The target is a xylanase inhibitor N-terminal domain-containing protein from a flowering plant (Mesangiospermae), or possibly one domain of it. Its binding site combines a strand, a short helical stretch and nearby loops.

Target sequence: MVLKLAPLLAVVFLLTGHGSAARCRDNKPRVQQTQVGFGEPPRFVVVVQNSCPMCPAVDVHINCGGFPQSLADPKVVMVIGYDDCVVNGGLPLAPLQKLSFNYTHERFGMSPKSWFLQCE

The starting binder is an antibody Fv: VH: QVQLVQSGAEVKKPGASVKVSCKAFGYTFTGHIIHWVRQAPGQGLEWVGWILPRYGATNYAQKFQGRVTMTRDTSISTAYMELSRLRSDDTAVYYCARWNADHFPFDIWGQGTMVTVSS VL: DIQMTQSPSSVSASVGDRVTIACRASESISNVLNWYQQRPGKAPQLLIYAASKLQSGVPSRFSGSGSGTDFTLTINSLQPEDFATYYCQQHYGKPRTFGGGTKLEIK

Predicted complex (target, then binder):
């Protein structure tokens, strides 16, 4: 199915480039927090997932409120400011990769903040 | 004995550069962000930027973008701030400060380094 | 940028007096506000973090209160060593900003 090499290559390049970006347009990282300990204080597990099936996600940040660094390993989640935590030291999360941490404290609100998809 | 010890006072001419050092003692250097804050004579405190010693990542106040460079040498637990193209209004005491990621204050400050820019 | 407005810019007081210093943020910063003391010729030192928590070694005559936009530092029964400049500072948003300072002078 190669009509003409030059036009076909140009068309495929444009379509594949745009198609990849479009496929992950709505794939913000998923942040799920589940209570796993019911004592005082409670315990939670946080799972961060790159929800894009095709592209790595880099420099992934989550909203974390006033989360204190002492509750988690900085290699997994590093507090760099109020409501700004970087996941995996900013290193890539592979397509669909999950990464988790847990903490024992009253619940902190957590949600995706910023990320970059490396689709090329 | 957690402390930050800074290099000595500097006198520079306009257009020159200055590099201030900040050596950490008594804690794991790579575990805390280091901020730089300056204070012109008789004035308040002004934030310059920060460096994350583990990875070398930096963040600068917009006012200093393009003139400031923050680096570190983890083997000697030392952070550096270099300010280039100095002007007379850069005359100030420059402080390094350790940021506490649990409650977000500057909990340990260096003694300050006076930088005087005069012709 | 979150602007921090301190008042008064200076205050004269006597040993034994009670002094209150105000700090207002241009938008809510929750409780992410710190107070520093700077004696003449010295580096700032942390007094209070999280709006109201005393740093280790700080005398109990110092107290902080407030949340949101309005914060106060109170010094009960002033001592000679308390004559200094006091700064509030927010770390809720970027960039980190300081109040203009309050100079506390002996009357």
């Amino acid at each position: 199915m190669v009509l003409k090499l030059a036009p076909l290559l140009a068309v495929v390049f444009l379509l594949t480039g745009h198609g990849s970006a479009a496929r992950c347009r709505d794939n913000k990282p998923r942040v799920q927090q589940t209570q796993v300990g019911f004592g005082e204080p409670p315990r939670f597990v946080v799972v961060v997932q790159n929800s894009c099936p095709m592209c790595p996600a880099v420099d992934v940040h989550i909203n974390c409120g006033g989360f204190p660094q002492s509750l988690a390993d900085p290699k997994v989640v590093m507090v760099i400011g109020y409501d700004d935590c970087v996941v995996n030291g900013g290193l890539p999360l592979a397509p669909l990769q999950k990464l988790s941490f847990n903490y024992t404290h009253e619940r902190f609100g957590m949600s995706p903040k910023s990320w970059f998809l490396q689709c090329e | 004995q957690v402390q930050l010890v800074q290099s000595g006072a500097e006198v520079k001419k306009p257009g020159a550069s200055v590099k201030v050092s900040c050596k950490a003692f008594g804690y794991t250097f790579t575990g805390h962000i280091i901020h730089w804050v300056r204070q012109a004579p008789g004035q308040g405190l002004e934030w310059v930027g920060w460096i994350l010693p583990r990875y070398g990542a930096t963040n600068y106040a917009q006012k200093f973008q393009g003139r400031v460079t923050m680096t570190r040498d983890t083997s000697i637990s030392t952070a550096y701030m270099e300010l280039s193209r100095l002007r007379s209004d850069d005359t100030a005491v420059y402080y390094c400060a350790r940021w506490n990621a649990d409650h977000f204050p500057f909990d340990i400050w260096g003694q300050g380094t006076m930088v005087t820019v005069s012709s | 940028d979150i602007q921090m407005t301190q008042s008064p810019s200076s205050v004269s007081a006597s040993v034994g007096d009670r002094v209150t210093i105000a700090c207002r943020a241009s938008e809510s910063i929750s409780n992410v506000l710190n107070w520093y003391q700077q004696r003449p010729g010295k580096a700032p030192q942390l007094l209070i973090y999280a709006a109201s928590k005393l740093q280790s070694g700080v005398p109990s005559r110092f107290s902080g209160s407030g949340s949101g936009t309005d914060f106060t530092l109170t010094i009960n029964s002033l001592q000679p060593e308390d004559f200094a400049t006091y700064y509030c500072q927010q770390h809720y948003g970027k960039p980190r900003t300081f109040g203009g300072g309050t100079k506390l002078e002996i009357k």

Residues are numbered sequentially along each chain, not by an antibody scheme. On the target, M78 to G81 form the strand, Y82 follows in a loop, and Q69 and S70 are helical. All structures and binding outcomes here come from computation, and none from measurement. Each variant is made from, and compared with, the best design so far, called the parent.

What does heavy I33R do in CDR-H1? The variant ranks far worse. The isoleucine rests against target I80, and with arginine no reliable bound structure emerges. A long, charged side chain probably suits this nonpolar spot poorly.

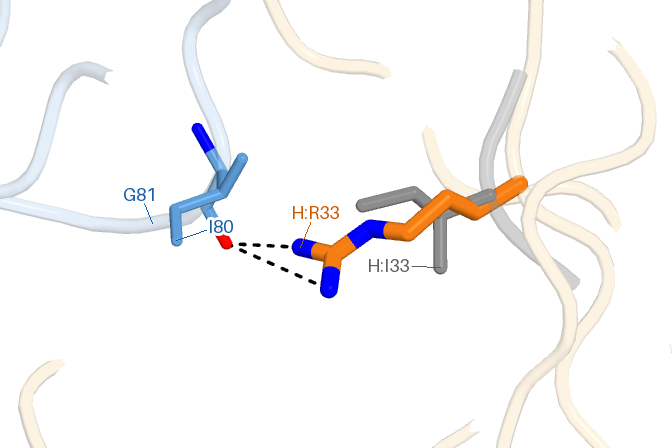
Heavy I33R, with the old side chain in gray, the new one in orange, and target I80 and G81 in blue. In every panel, a dashed line is a polar contact in that particular model; the discussion ignores those that don't recur across predictions.

How do heavy L52S in CDR-H2 and heavy A101S in CDR-H3 fare together? The pair is predicted to bind more weakly. Heavy S52 only grazes target M78, where leucine packs. Heavy S101 keeps the backbone hydrogen bond to target Q69 but loses V79. New contacts, from heavy W50 to target I80 and heavy Y55 to the target P74 backbone, apparently do not compensate. Neither replacement can be blamed alone.

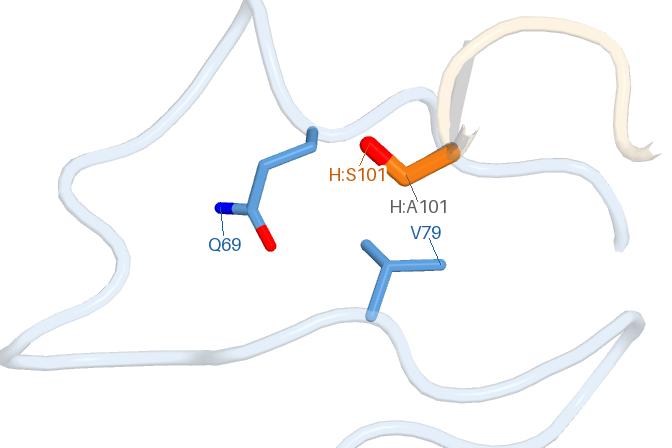
Heavy A101S beside target Q69 and V79.

What follows from combining heavy F104V in CDR-H3 with light Y92F in CDR-L3? The calculation strongly disfavors it and yields no dependable pose. In the parent, heavy F104 touches target G66, V79 and Y82, and light Y92 also meets Y82. Losing the phenylalanine ring is a plausible cause, though the missing tyrosine hydroxyl may contribute.

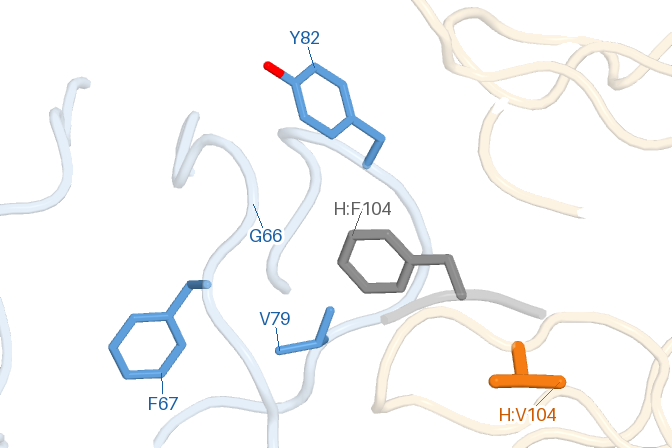
Heavy F104V with target G66, F67, V79 and Y82.

What is the effect of heavy D102L in CDR-H3? It is predicted to be severely damaging. The aspartate lies against target P68 and hydrogen-bonds to the backbone of Q69 and S70 and to the S70 side chain. Leucine's side chain cannot form such bonds, which may be why the variant cannot be placed with confidence.

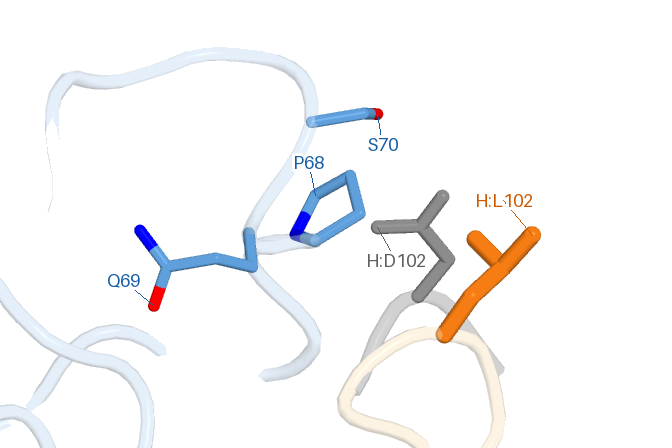
Heavy D102L near target P68, Q69 and S70.

Where does light P95W, in CDR-L3, rank? It ranks better and becomes the parent. Neither proline nor tryptophan holds a steady contact with the target here. Elsewhere, heavy W50 gains packing against target I80, while heavy A101 loses it against V79. The benefit may be indirect, perhaps through loop shape, but the contacts do not settle this.

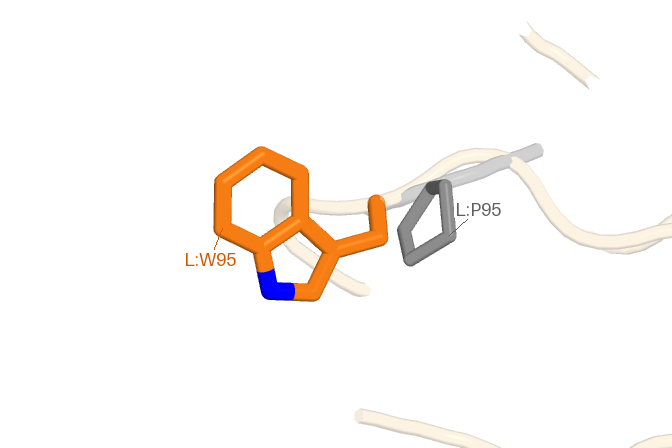
Light P95W, with no target residue near enough to draw.

How does light H91D, in the same loop, compare? This variant is expected to be a stronger binder, and the replacement is carried forward. Histidine packs against target G81, whereas aspartate only brushes Y82, so the contacts do not explain the gain.

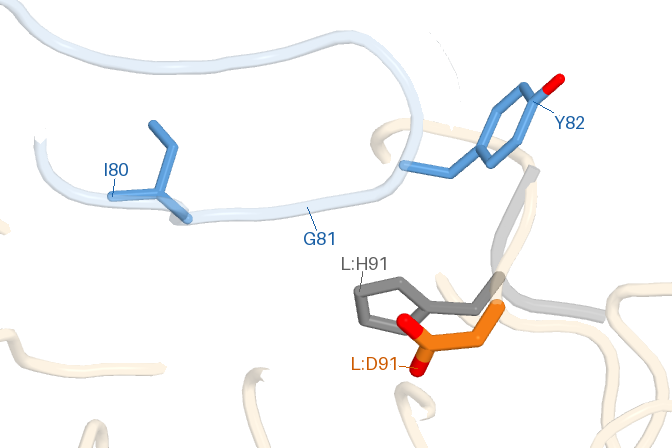
Light H91D alongside target I80, G81 and Y82.

What happens with heavy P105S in CDR-H3 plus light G93S in CDR-L3? Together they are predicted to be advantageous, and both join the parent. Neither position steadily touches the target before or after, but heavy F104 now reaches target G81. Exchanging proline or glycine alters backbone freedom, so the loops may settle differently, though the credit cannot be divided.

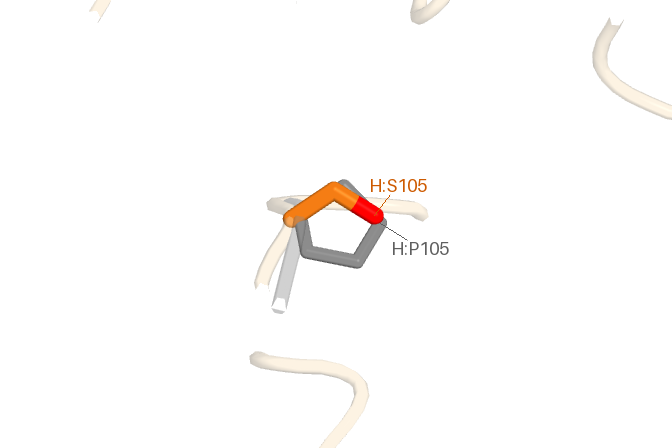
Heavy P105S, with no target residue within drawing range.

Suppose heavy D102R is paired with light Y92N: what then? Binding is predicted to be far weaker, with no trustworthy complex. The variant gives up both the aspartate bonded to target Q69 and S70 and the ring against target Y82. Arginine's bulk and opposite charge probably suit the helical stretch badly, but its effect is not isolated.

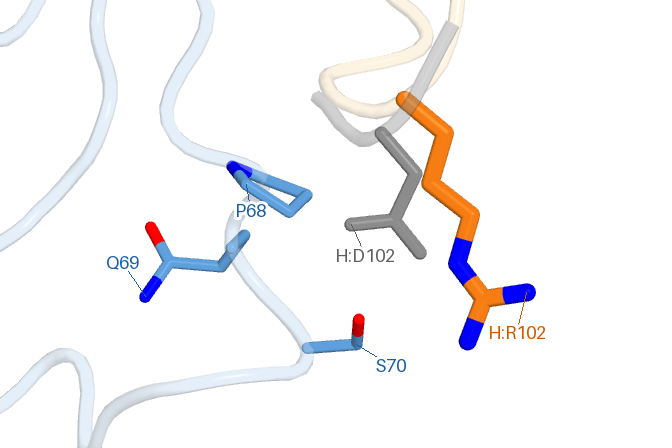
Heavy D102R with target P68, Q69 and S70.

What does light R96K change in CDR-L3? It is predicted to be tolerated, ranking about level, and the parent keeps arginine. That arginine hydrogen-bonds to the backbone of target I80, while lysine makes no lasting contact. The bond therefore seems dispensable, at least when the positive charge remains.

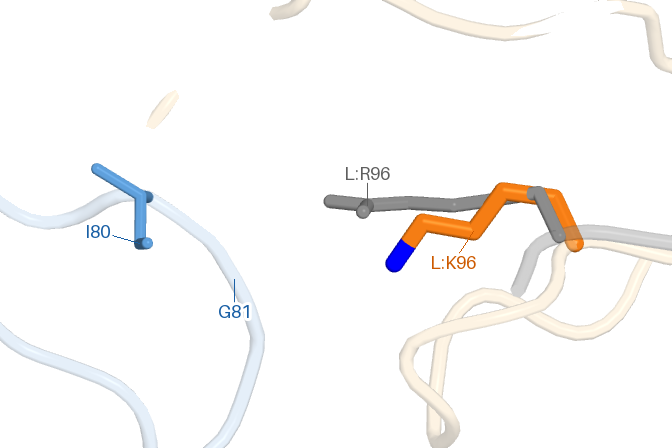
Light R96K near target I80 and G81.

How does heavy I33W fare? The calculation disfavors it. Tryptophan retains the contact with target I80 and adds M78, but heavy W50, Y55 and W99 lose their packing against target I80, G89 and V79, respectively. The large ring appears to win its contact at the expense of other residues.

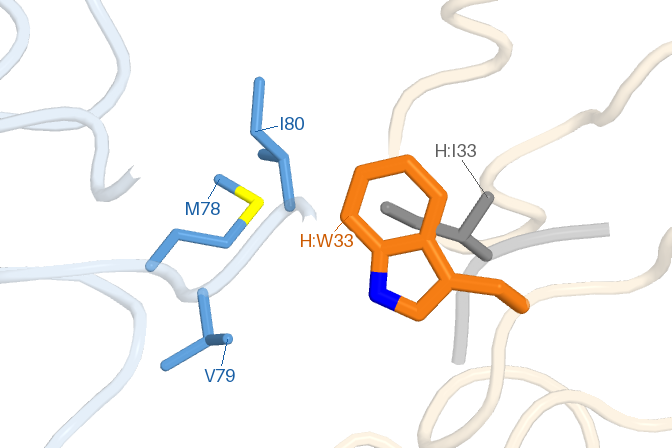
Heavy I33W beside target M78, V79 and I80.

What about heavy D102Q? It is expected to be a weaker binder. Glutamine reproduces the packing against target P68 and S70 and the hydrogen bonds to Q69 and S70, although heavy A101 stops packing against Q69. Aspartate's shorter reach or negative charge may matter beyond the bonding pattern itself.

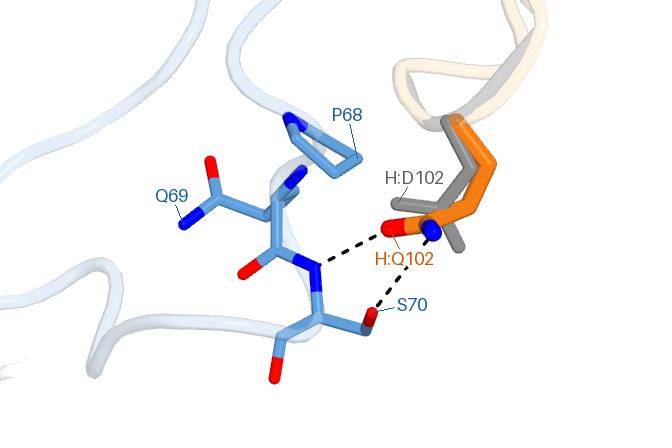
Heavy D102Q alongside target P68, Q69 and S70.

Where does heavy A101L leave the design? It ranks far worse. Leucine touches target Q69 and V79, as alanine does in the parent, and also reaches M78. However, the backbone hydrogen bond to Q69 disappears, and heavy D102 no longer packs against target S70. The added bulk probably pushes the loop off the helical stretch.

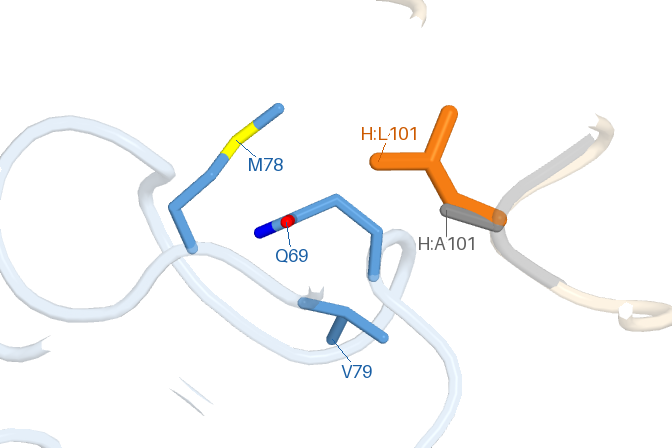
Heavy A101L with target Q69, M78 and V79.

What comes of light Y92W? It ranks about the same, so the parent stands. Tryptophan lies against target Y82 just as tyrosine does, suggesting that either aromatic ring supplies the surface needed.

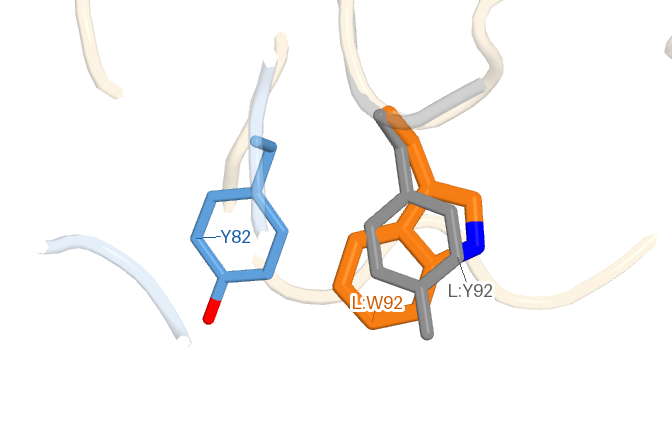
Light Y92W next to target Y82.

How does the design respond to heavy F104I? It is predicted to bind more weakly. Phenylalanine packs against target G66, G81 and Y82, while isoleucine makes only glancing contact with V79 and Y82. Being nonpolar seems insufficient here without the ring's reach and flat face.

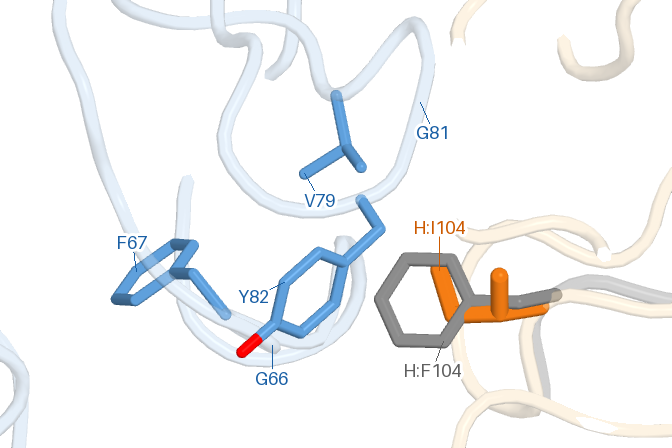
Heavy F104I among target G66, F67, V79, G81 and Y82.

What does heavy W99I do in CDR-H3? The replacement is predicted to be damaging. Tryptophan spans target V79, I80 and G81, whereas isoleucine has no steady contact. Heavy R54 gains a contact with target K75, apparently too little to offset the uncovered strand.

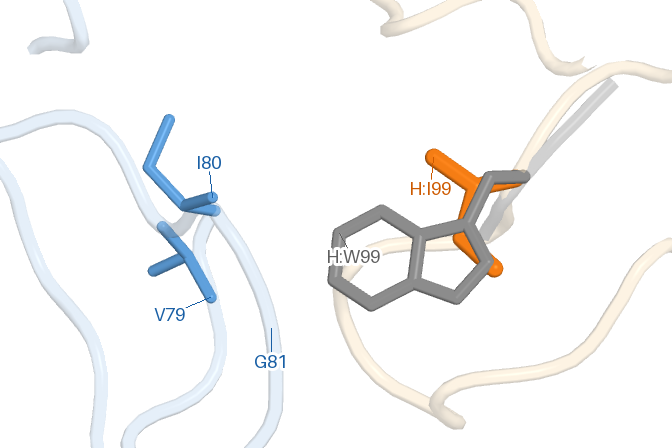
Heavy W99I beside target V79, I80 and G81.

How does heavy L52M compare? The calculation neither favors nor disfavors it, and leucine stays. Both side chains pack against target M78, consistent with a position that accepts nonpolar residues of similar size.

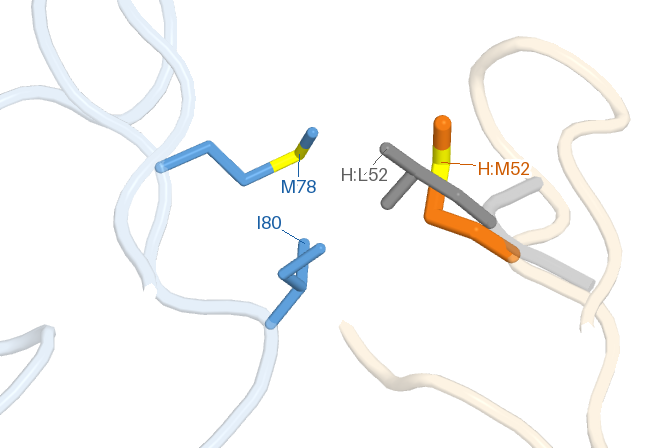
Heavy L52M near target M78 and I80.

The best design overall carries heavy P105S with light H91D, G93S and P95W. It ranks far better than the start, and its interface is predicted with confidence.

Its sequence: VH: QVQLVQSGAEVKKPGASVKVSCKAFGYTFTGHIIHWVRQAPGQGLEWVGWILPRYGATNYAQKFQGRVTMTRDTSISTAYMELSRLRSDDTAVYYCARWNADHFSFDIWGQGTMVTVSS VL: DIQMTQSPSSVSASVGDRVTIACRASESISNVLNWYQQRPGKAPQLLIYAASKLQSGVPSRFSGSGSGTDFTLTINSLQPEDFATYYCQQDYSKWRTFGGGTKLEIK

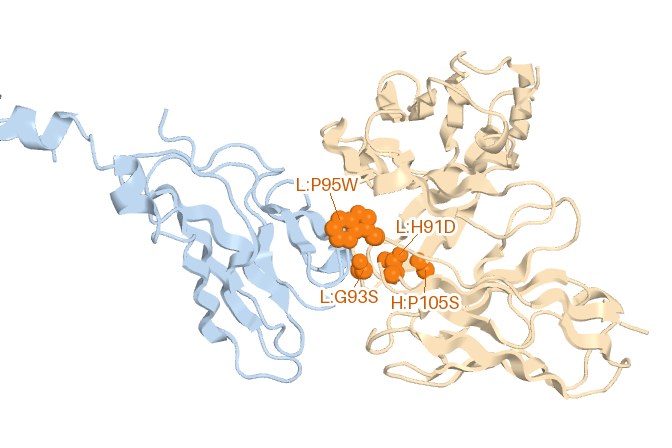
The whole final complex, with the target in pale blue, the binder in pale orange, and side chains that differ from the start as orange spheres.

The predictions favor a binder that covers the target's strand with well-fitted nonpolar side chains. Heavy I33 and W50 meet target I80, leucine or methionine at heavy 52 meets target M78, and heavy W99 lies across target V79 to G81. Around target Y82, they favor phenylalanine at heavy 104 and accept tyrosine or tryptophan at light 92, with light V32 alongside. At target Q69 and S70, they favor a small residue at heavy 101, leaving room for its backbone hydrogen bond, and aspartate at heavy 102.

The predicted gains come from CDR-H3 and CDR-L3 replacements that themselves touch the target little or not at all. The changes to avoid, by the same predictions, are arginine or tryptophan at heavy 33, bulk at heavy 101, smaller aliphatic residues in place of the rings at heavy 99 and 104, and loss of the aspartate at heavy 102, even to a residue that makes the same hydrogen bonds.